How does an antibody grip a surface where charged side chains, hydrophobic patches and strand backbone lie side by side? Polar groups give up water on binding and need new partners, while hydrophobic groups need a close fit. That is the problem posed by this site on a DUF1905 domain-containing protein from Bacillota.

Target sequence: MRINMSKEFNAVLQKLEGKMEWIVFYIPFSIEEEYRTRSRFNVQAIIDGHPFSGTLLPSKNGHYMVYNKKIKSICKKEIGDSIHVVLKPDVQERVLDIPNYILEKIRSNPIANSRFNELPYYIKREEINKIEESKKEETKIRRLEKLIQRLTNNI

Starting antibody Fv: VH: QVQLVQSEAEVKKPGSSVKVSCKASGGSFNYAIFSWVRQAPGQGLEWMGGIGTLTGSTNYAQKFQGRVTITADKSTSTAYMELSSLRSEDTAVYYCARESSGKKKRRGIPLEYWGQGTLVTVSS VL: DIQMTQSPSSLSASVGDRVTITCRASQSVSFLLNWYQQKPGKAPKLLIYAASRLQSGVPSRFSGSGSGTDFTLTISSLQPEDFATYYCQQAQYYGWTFGQGTKVEIK

Here is the predicted structure of the unmutated complex.
Amino acid sequence: MRINMSKEFNAVLQKLEGKMEWIVFYIPFSIEEEYRTRSRFNVQAIIDGHPFSGTLLPSKNGHYMVYNKKIKSICKKEIGDSIHVVLKPDVQERVLDIPNYILEKIRSNPIANSRFNELPYYIKREEINKIEESKKEETKIRRLEKLIQRLTNNI
Amino acid sequence: QVQLVQSEAEVKKPGSSVKVSCKASGGSFNYAIFSWVRQAPGQGLEWMGGIGTLTGSTNYAQKFQGRVTITADKSTSTAYMELSSLRSEDTAVYYCARESSGKKKRRGIPLEYWGQGTLVTVSS
Amino acid sequence: DIQMTQSPSSLSASVGDRVTITCRASQSVSFLLNWYQQKPGKAPKLLIYAASRLQSGVPSRFSGSGSGTDFTLTISSLQPEDFATYYCQQAQYYGWTFGQGTKVEIK
Repeated sequence: MRINMSKEFNAVLQKLEGKMEWIVFYIPFSIEEEYRTRSRFNVQAIIDGHPFSGTLLPSKNGHYMVYNKKIKSICKKEIGDSIHVVLKPDVQERVLDIPNYILEKIRSNPIANSRFNELPYYIKREEINKIEESKKEETKIRRLEKLIQRLTNNI
Repeated sequence: QVQLVQSEAEVKKPGSSVKVSCKASGGSFNYAIFSWVRQAPGQGLEWMGGIGTLTGSTNYAQKFQGRVTITADKSTSTAYMELSSLRSEDTAVYYCARESSGKKKRRGIPLEYWGQGTLVTVSS
Repeated sequence: DIQMTQSPSSLSASVGDRVTITCRASQSVSFLLNWYQQKPGKAPKLLIYAASRLQSGVPSRFSGSGSGTDFTLTISSLQPEDFATYYCQQAQYYGWTFGQGTKVEIK
């Protein structure tokens, strides 16, 4: 797999097939063959020379990227127009937005802090989401305390 | 206004390589997508691969993967196609072509501009 | 891989005849279908792009139609200079697949 190789191509803005009213462009090559995935795939895209972050979404007609309002306001192209595209995988580390009350609690326990920071990004996100699912403050605090216990259980 | 001028015809022996050039003029070389298309005598058109001039990113037809190398030189506005391990069935006219791109309300991405073709003859 | 199949492979017609050439894709290529004319010893020339749009400088007797998988090139009144081979080509998926060509001969 050539994760860091860019791909350069022309594409045409089309209406997404189906009942969605999105404007999209289809990727003219197989994402599965190039990047070994059939699911959504994060990219940095340079469209008509302008950089964007985006996600390739799977469909029966191949992967596509949404040509959203932000991209349209900059590139000023419409359905039927061609665009010049450079894509590359978005392999940069994602910054996780952690609520302060969670971050402060984790940081106050050195063992929990070390072990939390060693977790993969998606595991960190899952743990934060479990705490934030509840709208009740006391439930959030209880779930955070259980996270700290799990992070420290193997001392 | 875009003109694509290719290198002269060549005669090659089996097992050798050929490198065909395609010099572009009369338009921007940046943001261009070039394709190479060949045609054996009495046969149809066959896409071999292409290149984006901004990054040098290539796409090759599976049939030619491993034997074809396509490059571009921005400083001379020239695209190249090199085909290795030549066989007699590689005897063909080789065309370069440039996609249309970048124009508002231009629908589609046709091969709008073509070179004159380069005959490559592979004979023992 | 997208297969592009043209019909017929060859035809003979008289000046003034209406000529129809069809092109079928093995899966949908939306409207991203081009037609080229090639005369002996010459590079292909773009006639029709995006299924139905006439390239600048191409006579109005040429027209294209279709979308998805089925496409047609029509010459409304064949002229002597229309002796050529015609190719369809899809531009939805890399591999820029061409049809096998249709040779048109003038009687």

Every structure and outcome here is computed, and none is measured. Antibody residues are marked VH or VL and numbered sequentially along each chain; unmarked residues are the target's. Each step is compared with the parent sequence, the best design so far.

## Step 1: VH 100, VL 92 and 93

Q: VH S100 grazes N10, while VL Q92 hydrogen-bonds to Q14 and VL Y93 to the N61 backbone. Assuming a variant with VH S100→P, VL Q92→F and VL Y93→F were built, would it be expected to outbind the parent sequence?

A: Most likely, yes, and all three are carried forward. VL F92 rests against Y26 and N61, VL F93 covers P28, F29 and S30, and the proline still only grazes N10. Burying rings plausibly repays the lost hydrogen bonds, though no substitution can be credited alone.

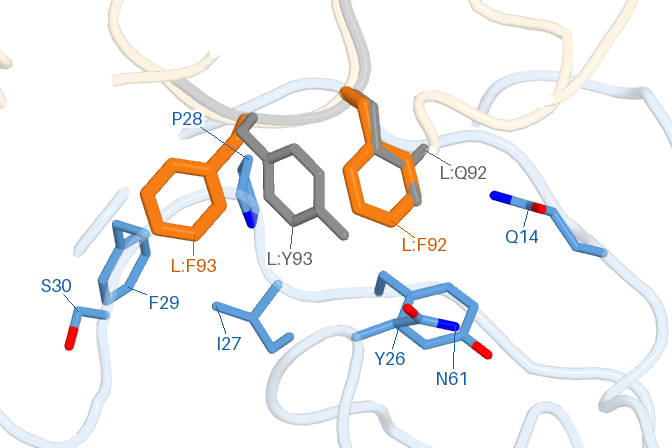
VL Q92→F and Y93→F near Q14, Y26, P28, F29 and N61, with old side chains gray, new ones orange and target residues blue. In every panel, a dashed line is a polar contact in that particular model; the text counts only contacts that most of the models share.

## Step 2: VH 105 and VL 32

Q: VH K105 lies against D81, and VL L32 against V12. VH K105→L with VL L32→S would impair predicted recognition. True?

A: True, and severely. The pose shifts, with VH L105 reaching V12 and the G80 backbone, while VL S32 has no stable partner. Removing a positive charge beside D81 and hydrophobic cover from V12 may both be costly.

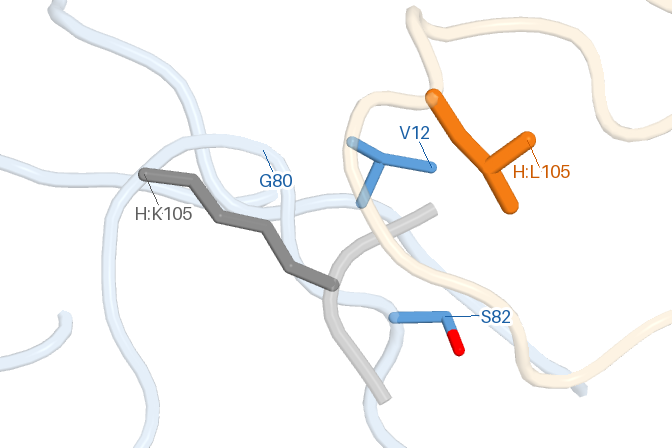
VH K105→L near V12, G80 and S82, with the old binder laid onto the new pose.

## Step 3: VH 99 and VL 93

Q: VH E99 hydrogen-bonds to N10, and VL F93 covers P28 through S30. What's the verdict on VH E99→D with VL F93→L?

A: Unfavourable, with much weaker predicted binding. No reliable pose emerges, so explanations are tentative: aspartate may not reach N10, and leucine lacks the ring's broad face.

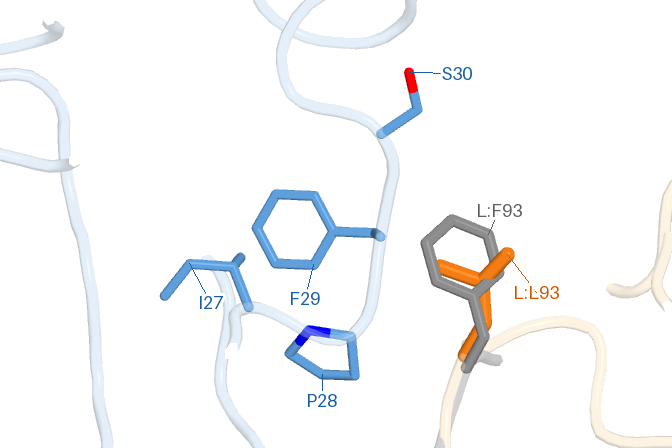
VL F93→L beside I27, P28, F29 and S30.

## Step 4: VH 52 and 106

Q: VH G52 skims E8, and VH R106 hydrogen-bonds to S82 through its backbone. If built, would VH G52→H with VH R106→H be expected to bind better than the parent sequence?

A: Probably not; it falls far short, and its placement is uncertain. A ring may not fit where glycine sits, but the two substitutions cannot be separated.

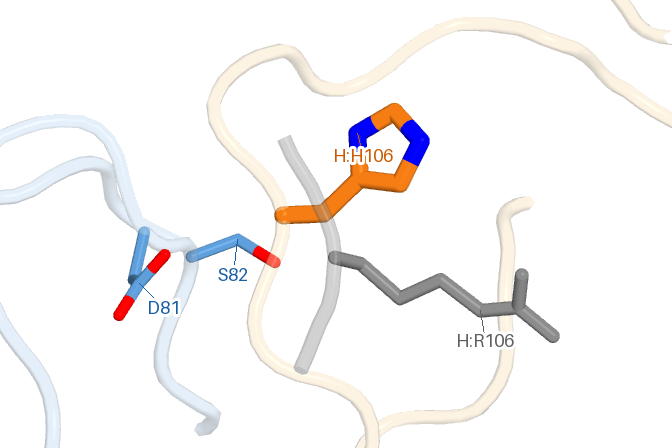
VH R106→H near D81 and S82, laid onto the parent sequence's pose.

## Step 5: VH 55, 99 and 106

Q: VH T55 touches V86 and hydrogen-bonds to E8 through both backbone and side chain; VH E99 bonds to N10, and VH R106 to S82. VH T55→H, E99→L and R106→N would impair modelled recognition. True?

A: True, by a wide margin. VH H55 keeps V86 and its backbone bond but loses the side-chain bond. VH L99 merely touches N10, and VH N106 lets go of S82, brushing G80 and D81. Losing polar anchors across the site is the likely cause.

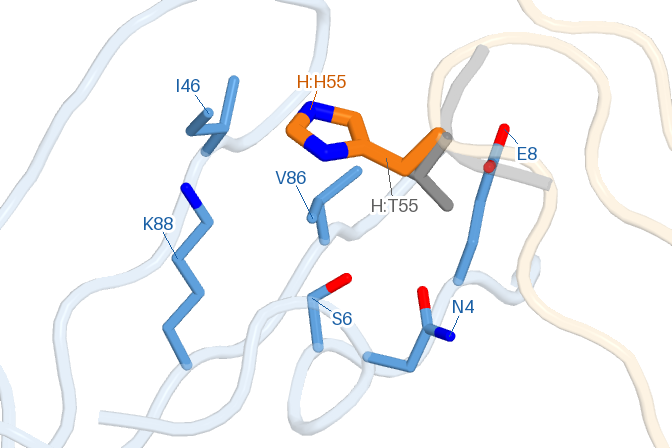
VH T55→H near S6, E8 and V86.

## Step 6: VH 31 and 107

Q: VH Y31 leans on H84. VH R107 touches G80, bonds to the I79 backbone and forms a salt bridge with D81. What's the verdict on VH Y31→K with VH R107→K?

A: Neutral. Predicted binding is about unchanged, so the parent sequence stays. The lysines reproduce these contacts, suggesting that H84 needs no aromatic partner and D81 accepts either positive group.

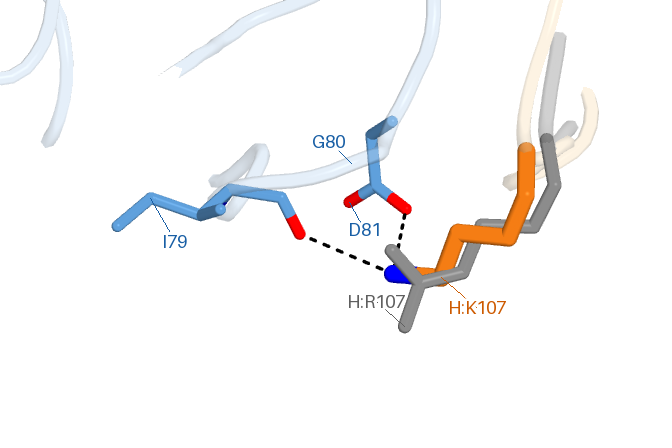
VH R107→K beside I79, G80 and D81.

## Step 7: VH 33 and 57

Q: VH I33 sits against E8 and F9. VH S57 nestles by K7 and E8, bonding to the backbone of S6 and E8. Would VH I33→H with VH S57→Y be predicted to beat the parent sequence at binding?

A: Probably not; it lags far behind, with no dependable pose. Tyrosine may be too long to place its hydroxyl where serine does, and histidine may suit F9 poorly.

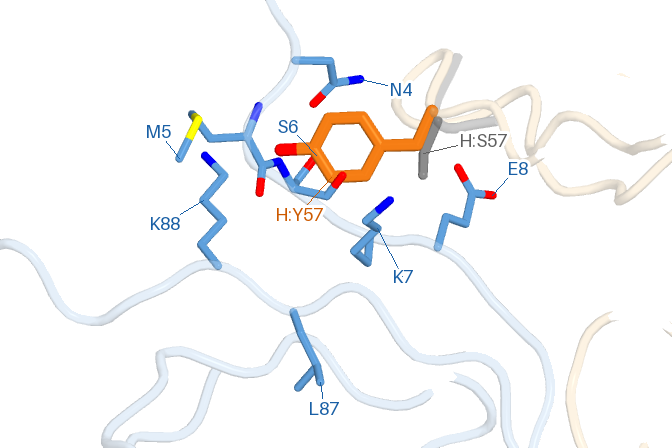
VH S57→Y near S6, K7 and E8, laid onto the parent sequence's pose.

## Step 8: VH 55 and VL 32

Q: VH T55 engages E8 and V86, and VL L32 touches V12. VH T55→Y with VL L32→I would impair predicted recognition. True?

A: True, and greatly. VL I32 still meets V12, and VH Y55 retains V86 and its backbone bond, but its side chain now only leans on E8. As in step 5, losing the threonine's hydrogen bond is a suspect, although isoleucine's different branching could also matter.

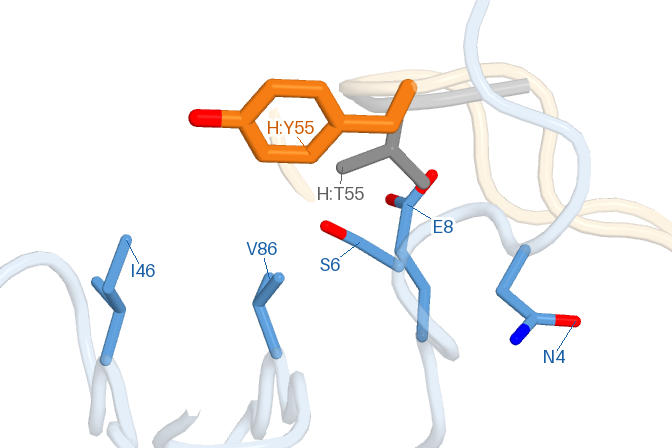
VH T55→Y near S6, E8 and V86.

## Step 9: VL 94 and 95

Q: VL Y94 contacts F9 and P28 and pairs backbones with P28; VL G95 has no lasting target contact. What's the verdict on VL Y94→F with VL G95→P?

A: Favourable: predicted binding improves, and both join the parent sequence. VL F94 keeps those contacts and adds F29, while VL W96 now meets P28. The proline has no steady partner but may stiffen the loop, and shedding a hydroxyl may suit this hydrophobic patch.

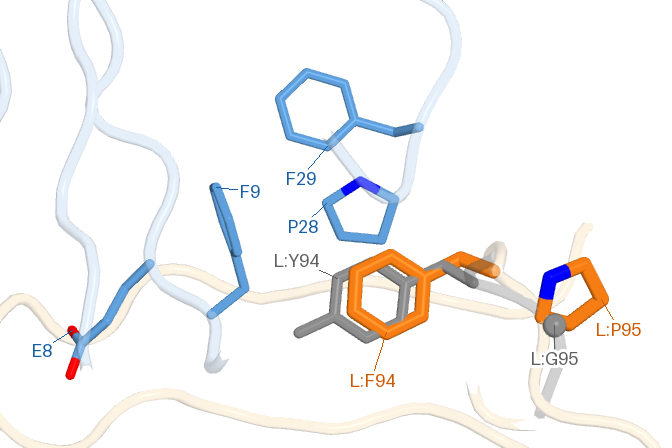
VL Y94→F and G95→P near F9, P28 and F29.

## Step 10: VH 109, VL 32 and 94

Q: VH I109 touches N10 and V12, VL L32 touches V12, and VL F94 meets F9, P28 and F29. If built, would VH I109→N with VL L32→F and VL F94→L be expected to outbind the parent sequence?

A: Probably not; it falls short. VH N109 gains a bond to S82 but leaves V12, which VL F32 still touches. VL L94 keeps only its backbone bond, and VH R106 loses backbone pairing with S82. The new bond apparently cannot offset these losses.

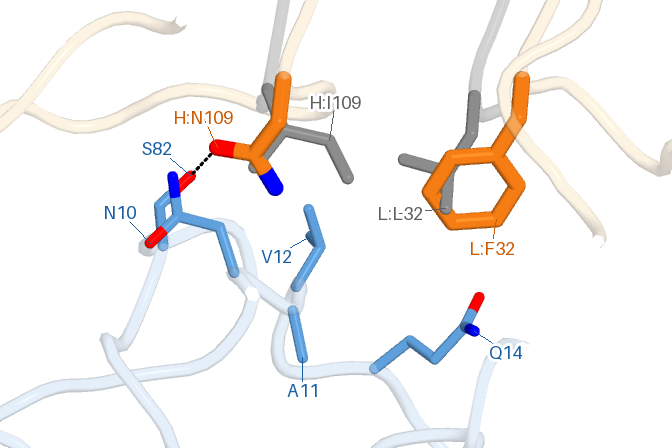
VH I109→N and VL L32→F around N10, V12 and S82.

## Step 11: VH 33 and 106

Q: VH I33 contacts E8, F9 and H84, and the VH R106 backbone holds S82. VH I33→V with VH R106→K would impair modelled recognition. True?

A: Not true; it stays about steady, and neither is adopted. VH V33 touches only F9, VH K106 preserves the S82 bonds, and VH R107 loses its salt bridge. Similar side chains seem tolerated here, even with some contacts gone.

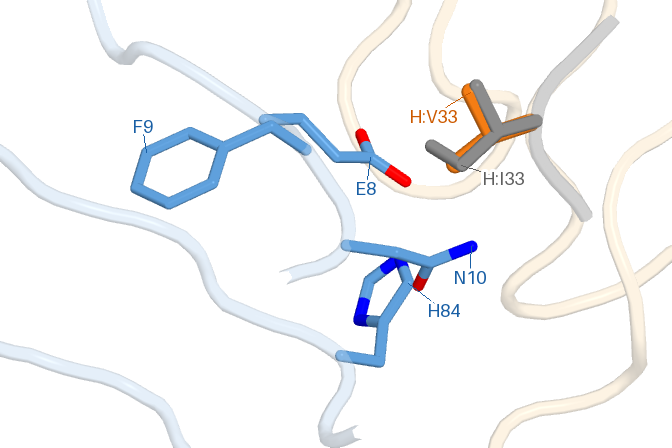
VH I33→V near E8, F9 and H84.

## Step 12: VH 31 and 107

Q: VH Y31 now touches G49 and H84, while VH R107 engages I79, G80 and D81. What's the verdict on VH Y31→T with VH R107→K?

A: Favourable: computed binding improves, and both are kept. VH T31 retains only H84, and VH K107 keeps the arginine's interactions while also lying against D81. The contrast with step 6 hints at threonine, but the parent sequence has changed since, and the contacts give no clear explanation.

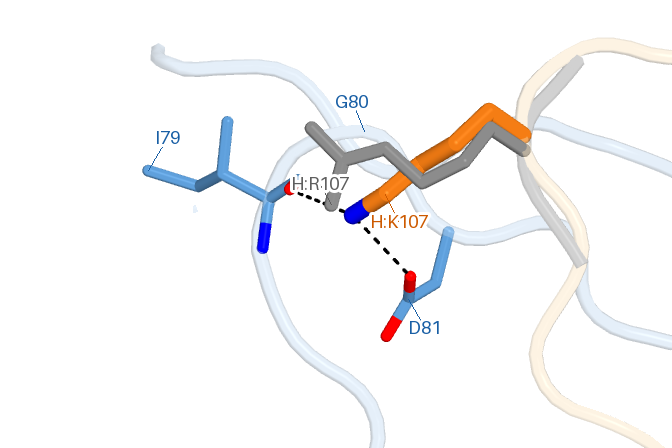
VH R107→K alongside I79, G80 and D81.

## Step 13: VH 31 and 105

Q: VH T31 touches H84. VH K105 now bonds to the K76 backbone and rests on K77. Would VH T31→I with VH K105→R be predicted to bind better than the parent sequence?

A: Probably not; they are about even, so neither is kept. Those contacts persist, and VH R105 adds salt bridges to E78 and D81. Such bridges may barely repay the cost of displacing water.

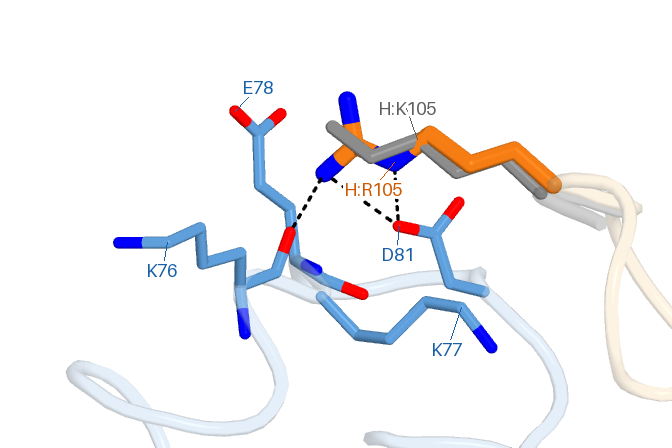
VH K105→R near K76, K77, E78 and D81.

## Step 14: VH 54 and 55, VL 94

Q: VH L54 and T55 bond to E8 and touch H84 and V86 respectively, while VL F94 contacts F9 and P28. VH L54→A, VH T55→G and VL F94→I would impair predicted recognition. True?

A: True, recognition weakens. The backbone bonds survive, but these positions lose H84, V86, F9 and the side-chain bond to E8. Smaller residues probably leave the surface poorly covered.

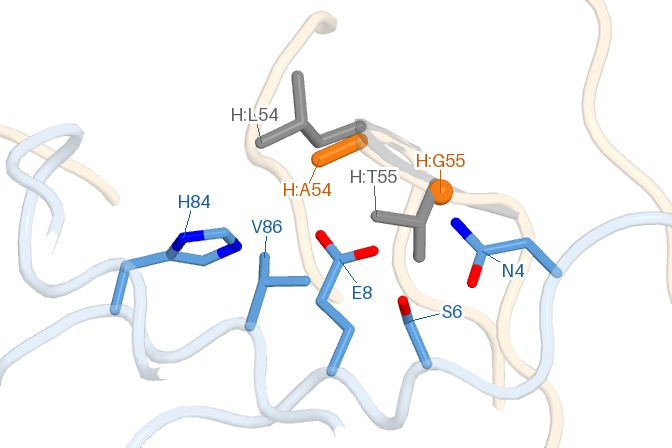
VH L54→A and T55→G near E8, H84 and V86.

## Step 15: VH 52, 59 and 102

Q: VH G52 skims E8, VH N59 brushes K7 and E8, and the VH G102 backbone bonds to K77. What's the verdict on VH G52→Y, N59→D and G102→Q?

A: Unfavourable, with far weaker predicted binding and no trustworthy pose. Replacing the glycines may crowd or distort the loops, and aspartate could repel E8.

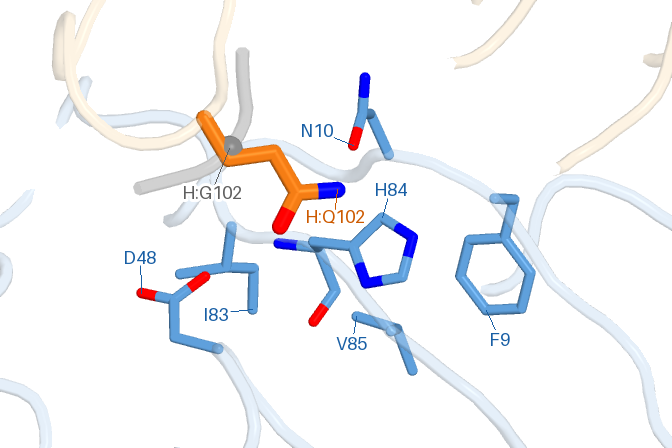
VH G102→Q near N10, D48 and H84, laid onto the parent sequence's pose.

## What this target wants

The best design comes from step 12 and is predicted to bind far better than the start, with a confidently modelled interface. It carries VH Y31→T, S100→P and R107→K, and VL Q92→F, Y93→F, Y94→F and G95→P.

Final sequence: VH: QVQLVQSEAEVKKPGSSVKVSCKASGGSFNTAIFSWVRQAPGQGLEWMGGIGTLTGSTNYAQKFQGRVTITADKSTSTAYMELSSLRSEDTAVYYCAREPSGKKKRKGIPLEYWGQGTLVTVSS VL: DIQMTQSPSSLSASVGDRVTITCRASQSVSFLLNWYQQKPGKAPKLLIYAASRLQSGVPSRFSGSGSGTDFTLTISSLQPEDFATYYCQQAFFFPWTFGQGTKVEIK

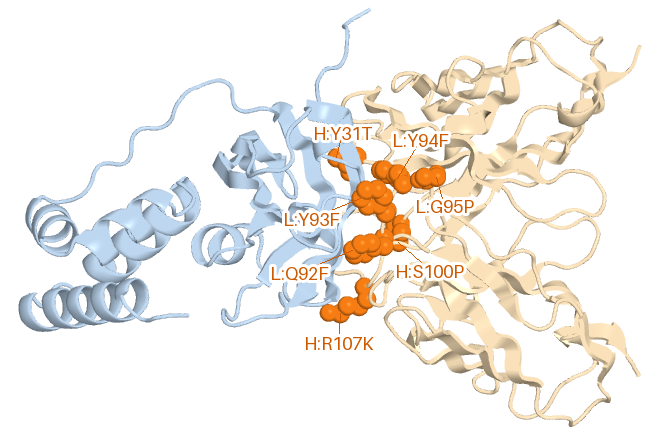
The final complex, with the target pale blue, the binder pale orange and side chains differing from the start as orange spheres.

The predictions favor phenylalanines at VL 92 to 94 over Y26, P28, F29 and F9, with proline at VL 95. They favor hydrophobic cover from VL L32 and VH I109 on V12, VH L54 on H84, and isoleucine or valine at VH 33 on F9. VH 31 is permissive, with threonine in the best design.

For the polar surface, they favor small hydroxyl side chains at VH 55 and 57 along S6 to E8, glutamate at VH 99 for N10, and lysine or arginine at VH 105 to 107 along K76 to S82.

Since substitutions always come in groups, the warnings are provisional: avoid rings at VH 52, 55 and 57, aliphatic replacements at VL 93 and 94, and assuming that an extra salt bridge will raise predicted affinity.